# Substitutions in a minibinder against a PTS EIIA type-2 domain

The surface covered by the binder mixed hydrophobic side chains, mostly leucine, valine, isoleucine and alanine, with histidines and several arginines, spread over helices, strands and loops. It belonged to a PTS EIIA type-2 domain-containing protein from Pseudomonadota. The binder was a 68-residue minibinder with two helices.

Target sequence: MEIGDFLTPERIVLDTKLRDKAHLISEAARLCHVPHAGPPPAAIEDALLARERLGSTGLGAGFALPHARVEGLDDYVGLFLRLAKPIAFEAIDGQPVDLAFVLLIPFETKTPHVAVLAAIARRIRDAAVAARLRAAKTPDAVRDLLTGTKTS

Starting binder sequence: QSEEERRREKRRLAEQVRYNIRFYYELLGESEENGGEDEEENERDEELFRRAIRRLRRAYERLQAELQ

Modelled complex:
């Protein structure tokens, strides 16, 4: 399974300005919504907020992995965000977040979502990968970093 | 909203918390398997993930208490 299978070019957003965690979750819901298909933005936002209230998804080193199971999905939906300015996220290391990967999880899947979450976290928390994600100039470069080996 | 809907939502959240705890344990297991010369980085990740697990365990206990 490759992380890039969950991303479209429209769901790789670079240098966006967000005010806070609530704004990030609201924008993620809007960006992950597919018009005329799947769950509405409000349902996505509610699910992400409900998960976040159980404990921050900020995993440290400027990275957050907001995620939630959402009814009405046929498959995983991913969104990558690089923020123009870091925001407070109550992350476990106390640092603000400038990289986020949002993952919407279908209720029924043959691929364990734990394995998907771990793959994403492992890739982005790799310091060399994170540095390149922060320097990337295009969505294609980001997608390559998230789906390829860390050569070049 | 009805009491039944609120309890159903709490059960869904409790299940998601259990999966997230497994997620952090999986990351810890792979860090331990990948030991070697990068042990300082593995130790930092280990502490962060154990902290996240503790937060999730407390959340799970609260949800279960409210359901019982």
């Amino acid at each position: 399974m490759e992380i890039g299978d969950f991303l479209t070019p429209e769901r790789i957003v670079l240098d966006t300005k967000l005010r806070d965690k609530a704004h990030l979750i609201s924008e993620a819901a809007r960006l992950c919504h597919v018009p005329h298909a799947g769950p509405p933005p409000a349902a996505i936002e509610d699910a992400l907020l409900a998960r976040e209230r159980l404990g921050s998804t900020g995993l440290g080193a400027g990275f957050a992995l907001p995620h939630a199971r959402v009814e009405g999905l046929d498959d995983y939906v991913g969104l990558f965000l690089r923020l123009a300015k870091p925001i407070a996220f109550e992350a476990i290391d106390g640092q603000p977040v400038d990289l986020a990967f949002v993952l919407l999880i279908p209720f029924e899947t043959k691929t364990p979502h734990v394995a998907v979450l771990a793959a994403i976290a492992r890739r982005i928390r790799d310091a060399a990968v994170a540095a390149r994600l922060r320097a990337a100039k295009t969505p294609d470069a980001v997608r390559d970093l998230l789906t390829g080996t860390k050569t070049s | 909203q009805s009491e039944e809907e609120r309890r159903r939502e709490k059960r869904r959240l409790a299940e998601q918390v259990r999966y997230n705890i497994r997620f952090y344990y999986e990351l810890l297991g792979e860090s331990e398997e990948n030991g070697g010369e990068d042990e300082e980085e593995n130790e930092r990740d280990e502490e962060l993930f154990r902290r996240a697990i503790r937060r999730l365990r407390r959340a799970y206990e609260r949800l279960q208490a409210e359901l019982q």

No experiment stood behind the structures or binding outcomes described here; all were computed predictions. Each candidate was made from the running best, initially the starting design, and compared with it. Substituted residues always belonged to the binder.

1. The first candidate was p.Leu13Met + p.Glu15Ser + p.Phe49Leu. In the first helix, Leu13 had rested against target Ala50 and Leu54, and Glu15 had formed a salt bridge with target Arg69; in the second, Phe49 had grazed target Ile92 and Arg125. In this variant, the predicted interaction with the target was weakened. The binder could not be placed reliably, so no single substitution could be blamed.

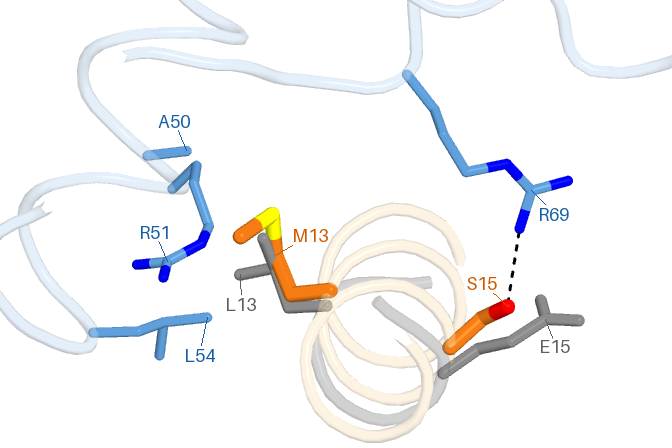
Binder p.Leu13Met + p.Glu15Ser, with old side chains in gray, new ones in orange, and target Ala50, Arg51, Leu54 and Arg69 in blue. These views use one predicted model apiece and draw its polar contacts as dashes; a bond that most other predictions lack is treated as absent in the text.

2. The substitution p.Arg55Lys changed a second-helix arginine that had brushed target Leu54, Glu90 and Ile92. The thing to know was that it left the predicted interaction about the same, and it was not kept. The lysine found no lasting partner, and binder Gln16 and Leu27 lost contacts, apparently at little cost.

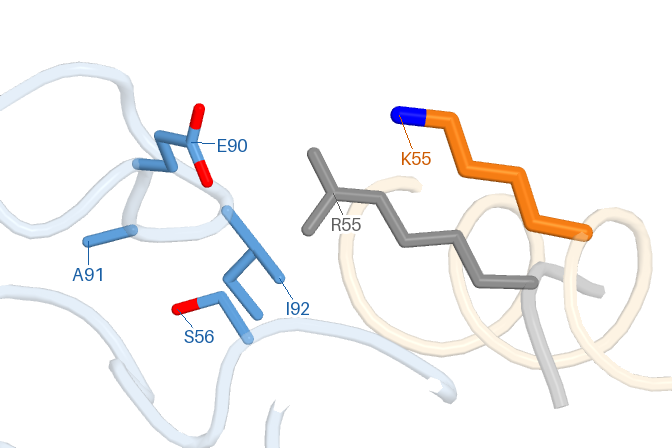
Binder p.Arg55Lys near target Ser56, Glu90, Ala91 and Ile92.

3. Next came p.Tyr24Arg + p.Leu27Val + p.Ala59Ser. In the first helix, Tyr24 had lain against target Leu59, and Leu27 against target Ala118 and Ala121; second-helix Ala59 had met target Leu54. In comparison to the running best, this binder showed a loss of predicted affinity. Its placement was uncertain, but adding charge or polarity at hydrophobic contacts, or shortening the leucine, might each have hurt.

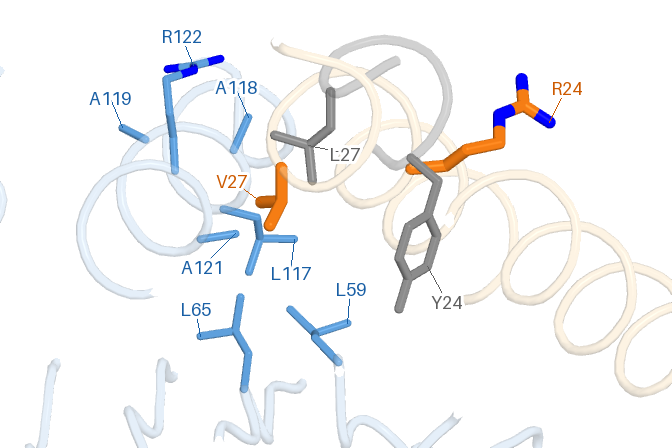
Binder p.Tyr24Arg + p.Leu27Val, overlaid on the earlier pose, near target Leu59, Ala118 and Ala121.

4. In p.Glu15Asp + p.Leu63Ile, the glutamate had paired with target Arg69, and the second-helix leucine had just reached target Leu54. For predicted binding, the pair was inconsequential, and it was not retained. No dependable model of the complex emerged, though keeping one side chain acidic and the other hydrophobic may have explained the tolerance.

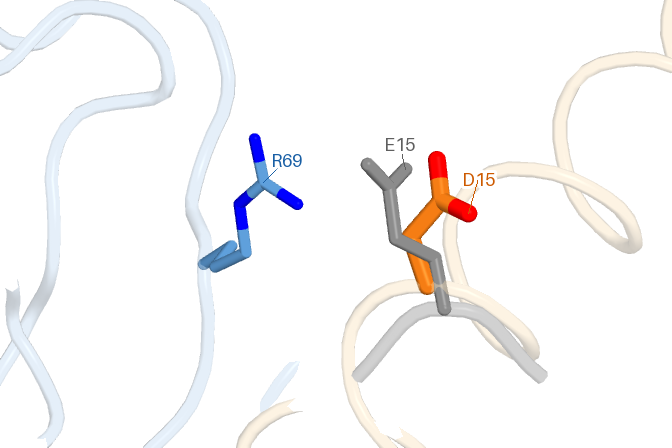
Binder p.Glu15Asp beside target Arg69.

5. The candidate p.Glu26Gln + p.Arg51Met + p.Arg55Tyr altered both helices. Binder Glu26 had leaned on target Val114 and Ala118, binder Arg51 had hydrogen-bonded to the backbone of target Ile92, and binder Arg55 had made only glancing contacts. In this variant, the modelled interaction was weakened. The new contacts were unresolved; methionine's inability to donate that hydrogen bond was one possible cause among several.

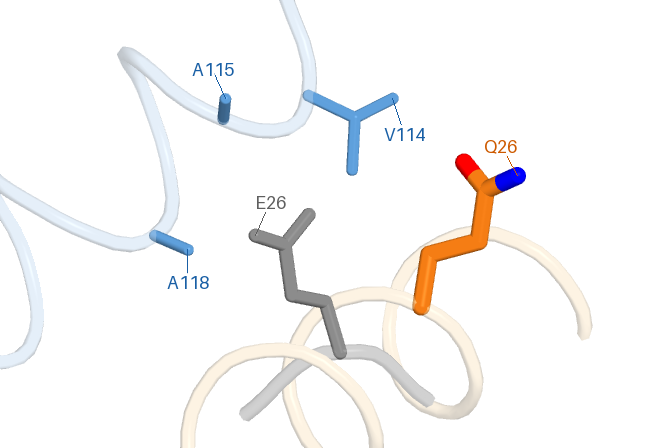
Binder p.Glu26Gln near target Val114, Ala115 and Ala118.

6. With p.Tyr24Phe + p.Leu27Trp, the changes fell on the tyrosine against target Leu59 and the leucine against target Ala118 and Ala121. The main finding was that the pair weakened the predicted interaction. No trustworthy placement was available to show whether the missing hydroxyl, the bulky indole ring or both were responsible.

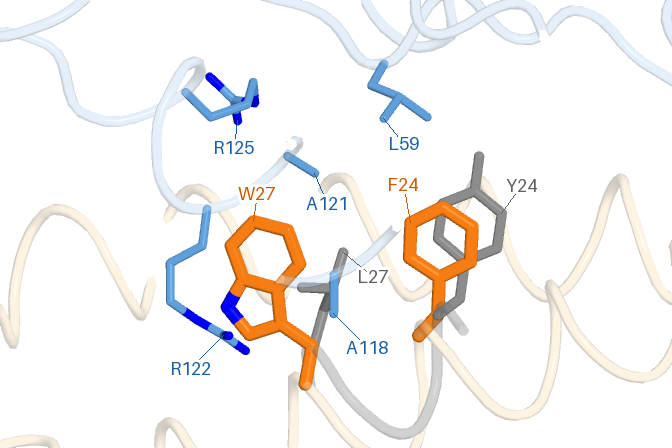
Binder p.Tyr24Phe + p.Leu27Trp near target Leu59, Ala118, Ala121 and Arg122.

7. The next candidate was p.Phe23Val + p.Phe49Glu + p.Ala52Tyr. First-helix Phe23 had nestled among target Leu59, Leu117, Ala118 and Ala121, while second-helix Phe49 and Ala52 had both skimmed target Ile92. Compared with the running best, still the starting design, this binder lost predicted affinity. Its position remained uncertain. Valine might have underfilled the hydrophobic patch, or the added charge and bulk might have suited target Ile92 poorly.

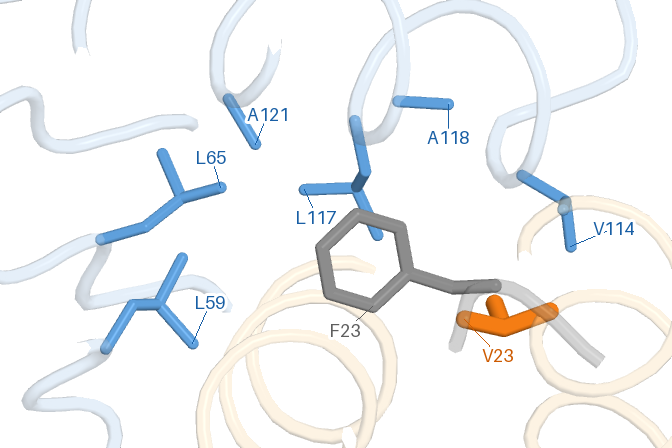
Binder p.Phe23Val, overlaid on the earlier pose, among target Leu59, Leu65, Leu117, Ala118 and Ala121.

8. The substitution p.Tyr19Met replaced a first-helix ring that had sat against target His113. For predicted binding to the target, it was beneficial, and this candidate became the running best. Methionine kept that contact and also reached target Val114 and Leu117, while binder Glu26 let go of target Val114. The flexible, nonpolar chain probably followed this hydrophobic surface better than a rigid ring had.

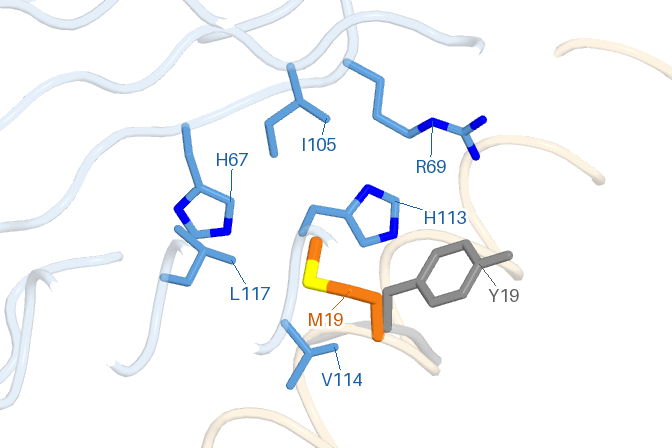
Binder p.Tyr19Met near target His67, His113, Val114 and Leu117.

9. Then came p.Gln16Glu + p.Glu30Asp + p.Asp45Asn. First-helix Gln16 had rested on target Arg51, while first-helix Glu30 and second-helix Asp45 had formed salt bridges with target Arg122 and Arg125, respectively. In this variant, the predicted interaction was strengthened, and all three substitutions were carried forward. Binder Glu16 stayed against target Arg51 and binder Asp30 kept the bridge, but binder Asn45 only grazed target Arg125. A negative charge near target Arg51 may have helped, although no candidate tested it alone.

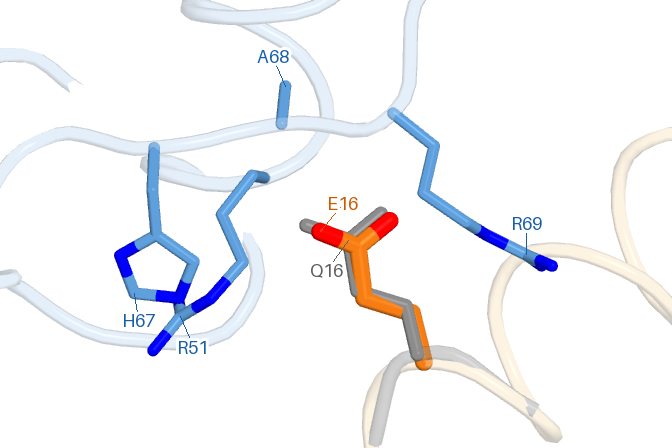
Binder p.Gln16Glu near target Arg51, His67, Ala68 and Arg69.

10. Both parts of p.Leu48Asn + p.Arg55Lys lay in the second helix. Leu48 had pressed against target Ile92 and Asp93, and Arg55 had brushed target Leu54, Ser56, Glu90 and Ile92. The thing to know was that the pair strengthened the predicted interaction, so both joined the running best. The asparagine met target Ile92 and the lysine met target Gly55. Binder Tyr24 gained a hydrogen bond to the backbone of target Ser56, and binder Leu13 and Leu56 settled against target Ala50 and Leu54, respectively. This suggested better overall seating. Since p.Arg55Lys alone had been neutral earlier, the gain might have depended on the asparagine or the changed background.

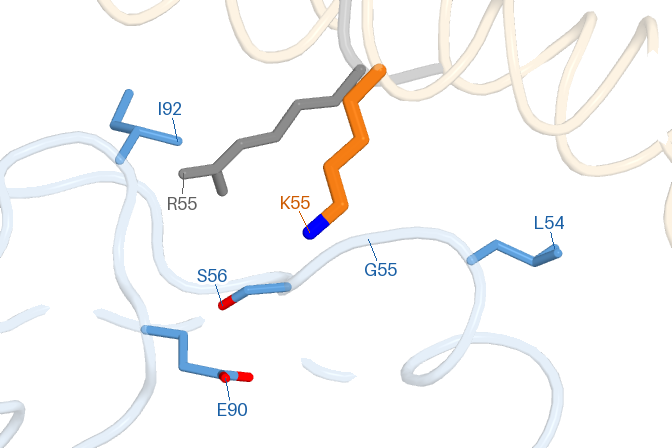
Binder p.Arg55Lys near target Leu54, Gly55, Ser56, Glu90 and Ile92.

11. The substitution p.Phe23Leu removed a ring by then surrounded by target Leu59, Leu65, Leu117, Ala118 and Ala121. In comparison to the running best, this binder showed essentially no change in predicted affinity and was set aside. Leucine retained only target Leu117 and Ala118, and binder Leu56 parted from target Leu54. A fairly large aliphatic side chain apparently sufficed here.

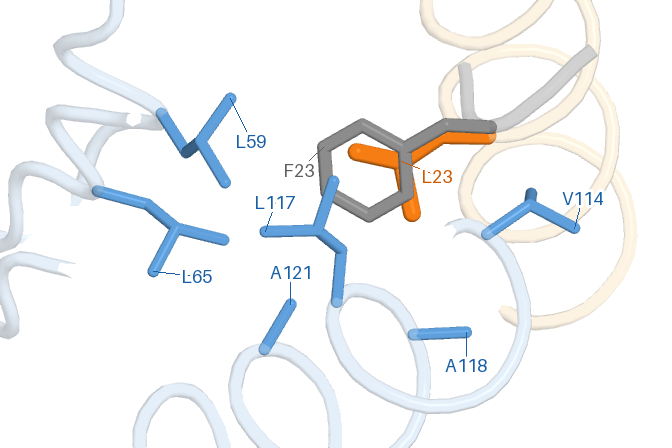
Binder p.Phe23Leu among target Leu59, Leu65, Leu117, Ala118 and Ala121.

12. In p.Glu37Ala, the first-helix glutamate had lacked any persistent target partner. For predicted binding, the substitution was inconsequential, and it was not kept. Alanine found no partner either, which probably explained the result, although binder Tyr24 lost its hydrogen bond to target Ser56.

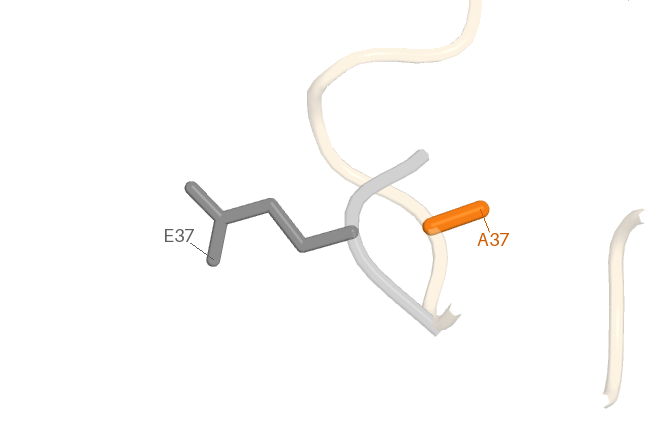
Binder p.Glu37Ala, with the old binder overlaid on the new pose and no target residue near enough to draw.

13. The candidate p.Leu13Lys changed the leucine lying against target Ala50 and Leu54. In this variant, the predicted interaction was greatly weakened. Lysine merely skimmed target Leu54. Contacts also shifted elsewhere: binder Leu27 traded target Ala121 for target Leu59, and binder Asn45 and Lys55 lost contacts while binder Glu26 and Asn48 gained some. A charged group was probably a poor match for this nonpolar spot, where it would have had to shed water with little compensation.

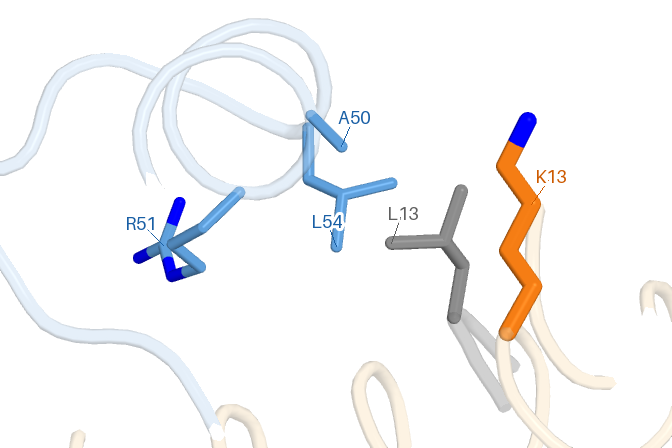
Binder p.Leu13Lys near target Ala50, Arg51 and Leu54.

14. One helical turn along, p.Val17Ala shortened a side chain that had also rested on target Leu54. The point to note was that it strengthened the predicted interaction, giving a new running best. Alanine hardly reached that leucine, but binder Glu16 gained packing against target Arg51 and Leu54. Removing the branched valine may have given its neighbour room to settle.

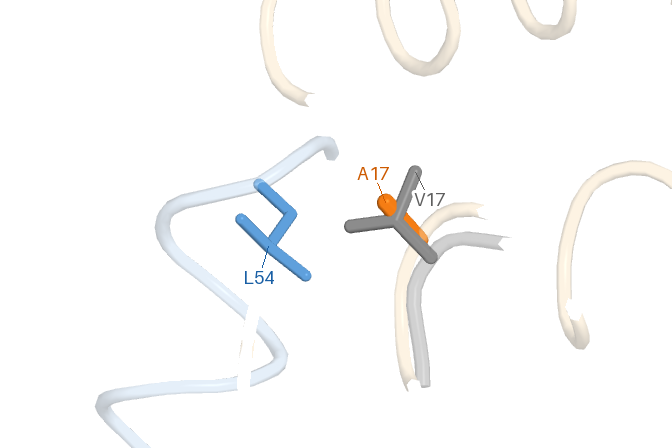
Binder p.Val17Ala beside target Leu54.

15. Near the end of the second helix, p.Gln64Ala + p.Glu66Gln changed residues with no sustained target contact. Compared with the running best, this binder showed about the same predicted affinity and was not adopted. Neither new side chain engaged the target. Contacts gained by binder Leu13, Arg22 and Ala59 may have offset those lost by binder Tyr24, Asn45 and Lys55.

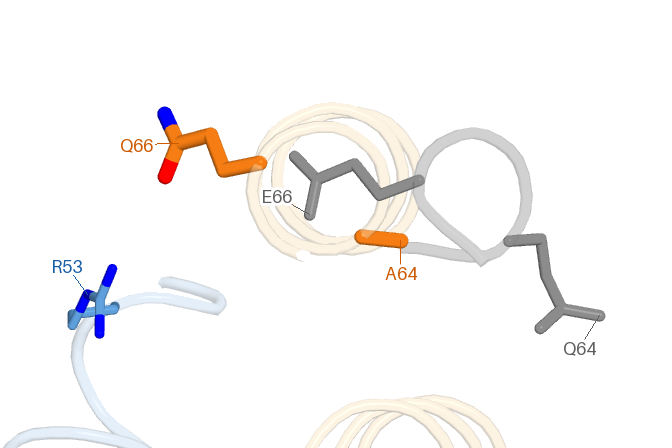
Binder p.Gln64Ala + p.Glu66Gln with target Arg53, the old binder overlaid on the new pose.

16. The substitution p.Arg22Glu reversed the charge of a first-helix residue that had lightly touched target Val114. For predicted binding, it made little difference, and the arginine stayed. Glutamate lay against the same valine, a nonpolar partner that presumably had no preference between the charges.

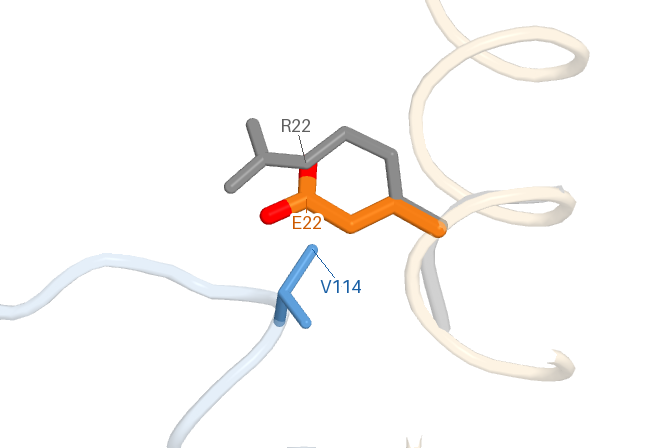
Binder p.Arg22Glu beside target Val114.

17. In p.Phe23Leu + p.Glu47Arg, the phenylalanine had occupied its hydrophobic patch, while the second-helix glutamate had had no regular target partner. In this variant, the modelled interaction was preserved, and neither substitution was kept. Leucine again held only target Leu117 and Ala118, the arginine remained unengaged, and binder Glu16 and Asn20 lost packing against target Arg51. The contacts did not explain why these losses cost so little.

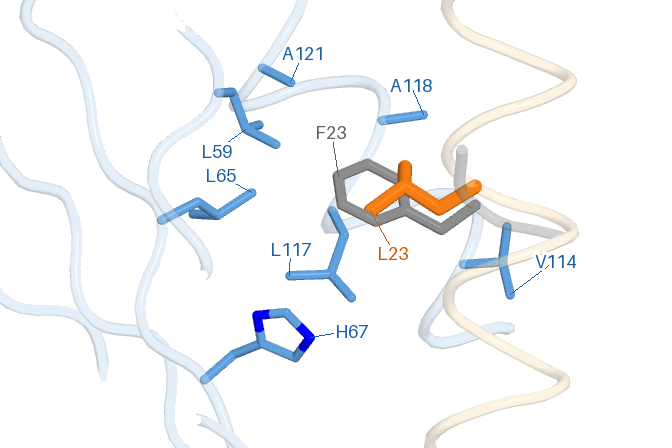
Binder p.Phe23Leu near target Leu59, Leu65, His67, Leu117 and Ala118.

18. Next was p.Glu15Asp + p.Leu27Ala + p.Leu63Ala. Leu27 had leaned on target Ala121, while Glu15 and Leu63 had only grazed target Arg69 and Leu54, respectively. The thing to know was that the combination weakened the predicted interaction. The aspartate still grazed target Arg69, and binder Glu16 gained a salt bridge there, but neither alanine held on to the target, and binder Glu26 lost its bridge to target Arg122. Truncating binder Leu27 was a plausible cause, though it was never tested alone.

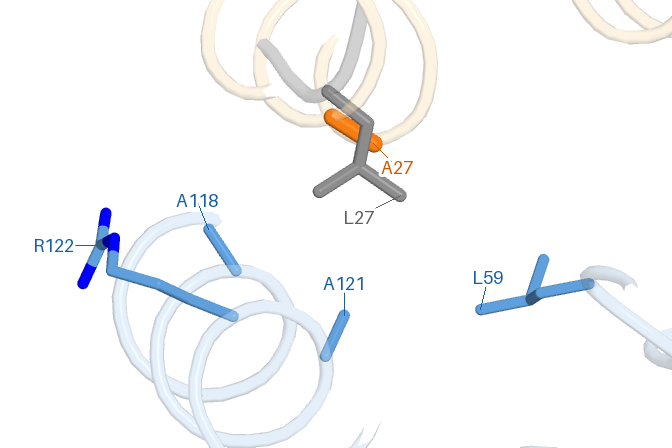
Binder p.Leu27Ala near target Leu59, Ala118, Ala121 and Arg122.

19. The substitution p.Gly35Glu added a side chain at a first-helix position that had made no stable target contact. In comparison to the running best, this binder showed no real change in predicted affinity and was not retained. The glutamate also went without a target partner, the likely reason, and the loss of binder Tyr24's hydrogen bond to target Ser56 was again tolerated.

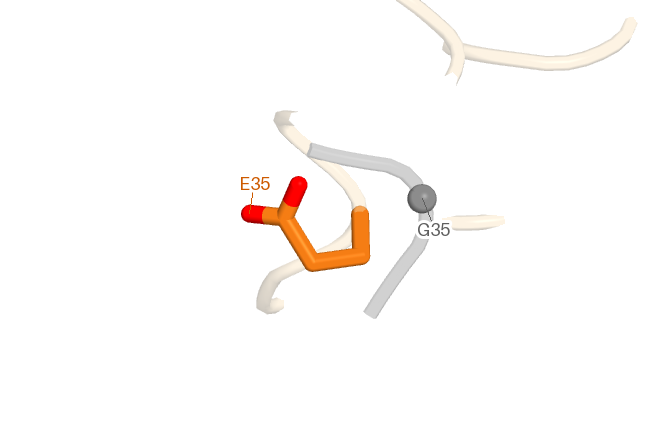
Binder p.Gly35Glu, with no target residue near enough to draw.

The best design overall was candidate 14, which was predicted to bind far better than the start and had a confidently modelled interface. It carried p.Gln16Glu + p.Val17Ala + p.Tyr19Met + p.Glu30Asp + p.Asp45Asn + p.Leu48Asn + p.Arg55Lys.

Final binder sequence: QSEEERRREKRRLAEEARMNIRFYYELLGDSEENGGEDEEENERNEENFRRAIRKLRRAYERLQAELQ

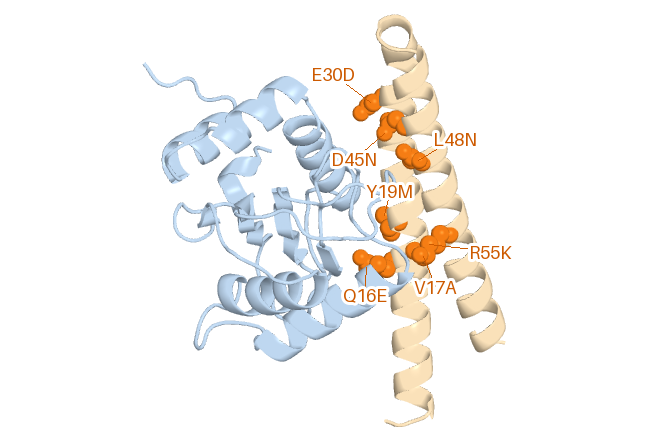
The final complex, with the target in pale blue, the binder in pale orange, and side chains that differ from the start as orange spheres.

The predictions favored a hydrophobic face along the binder's first helix. This meant leucine at 13 against target Ala50, flexible methionine at 19 against target His113 and Val114, and phenylalanine or leucine at 23 against target Leu117 and Ala118. Leucine at 27, against target Ala121, probably belonged with them, since every candidate that replaced it did worse, though always alongside other substitutions. At 17, small alanine was preferred to valine.

Around that face, the favored design offered polar partners to the target's arginines. Binder Glu16, Asn20 and Tyr24 met target Arg51, with the asparagine also hydrogen-bonding to target His67, and acidic binder Glu26 and Asp30 paired with target Arg122. From the binder's second helix, Asn45 hydrogen-bonded to target Arg125, Asn48 and Phe49 covered target Ile92, and Lys55 and Leu56 met target Gly55 and Leu54. Most of these contacts were not tested individually.

The predictions argued most clearly against lysine at binder position 13. Less certainly, they disfavored valine at 23, replacing the aromatic residues at 24 and 49, and shrinking or enlarging the leucine at 27. Substitutions at positions without lasting target contact brought no predicted gain.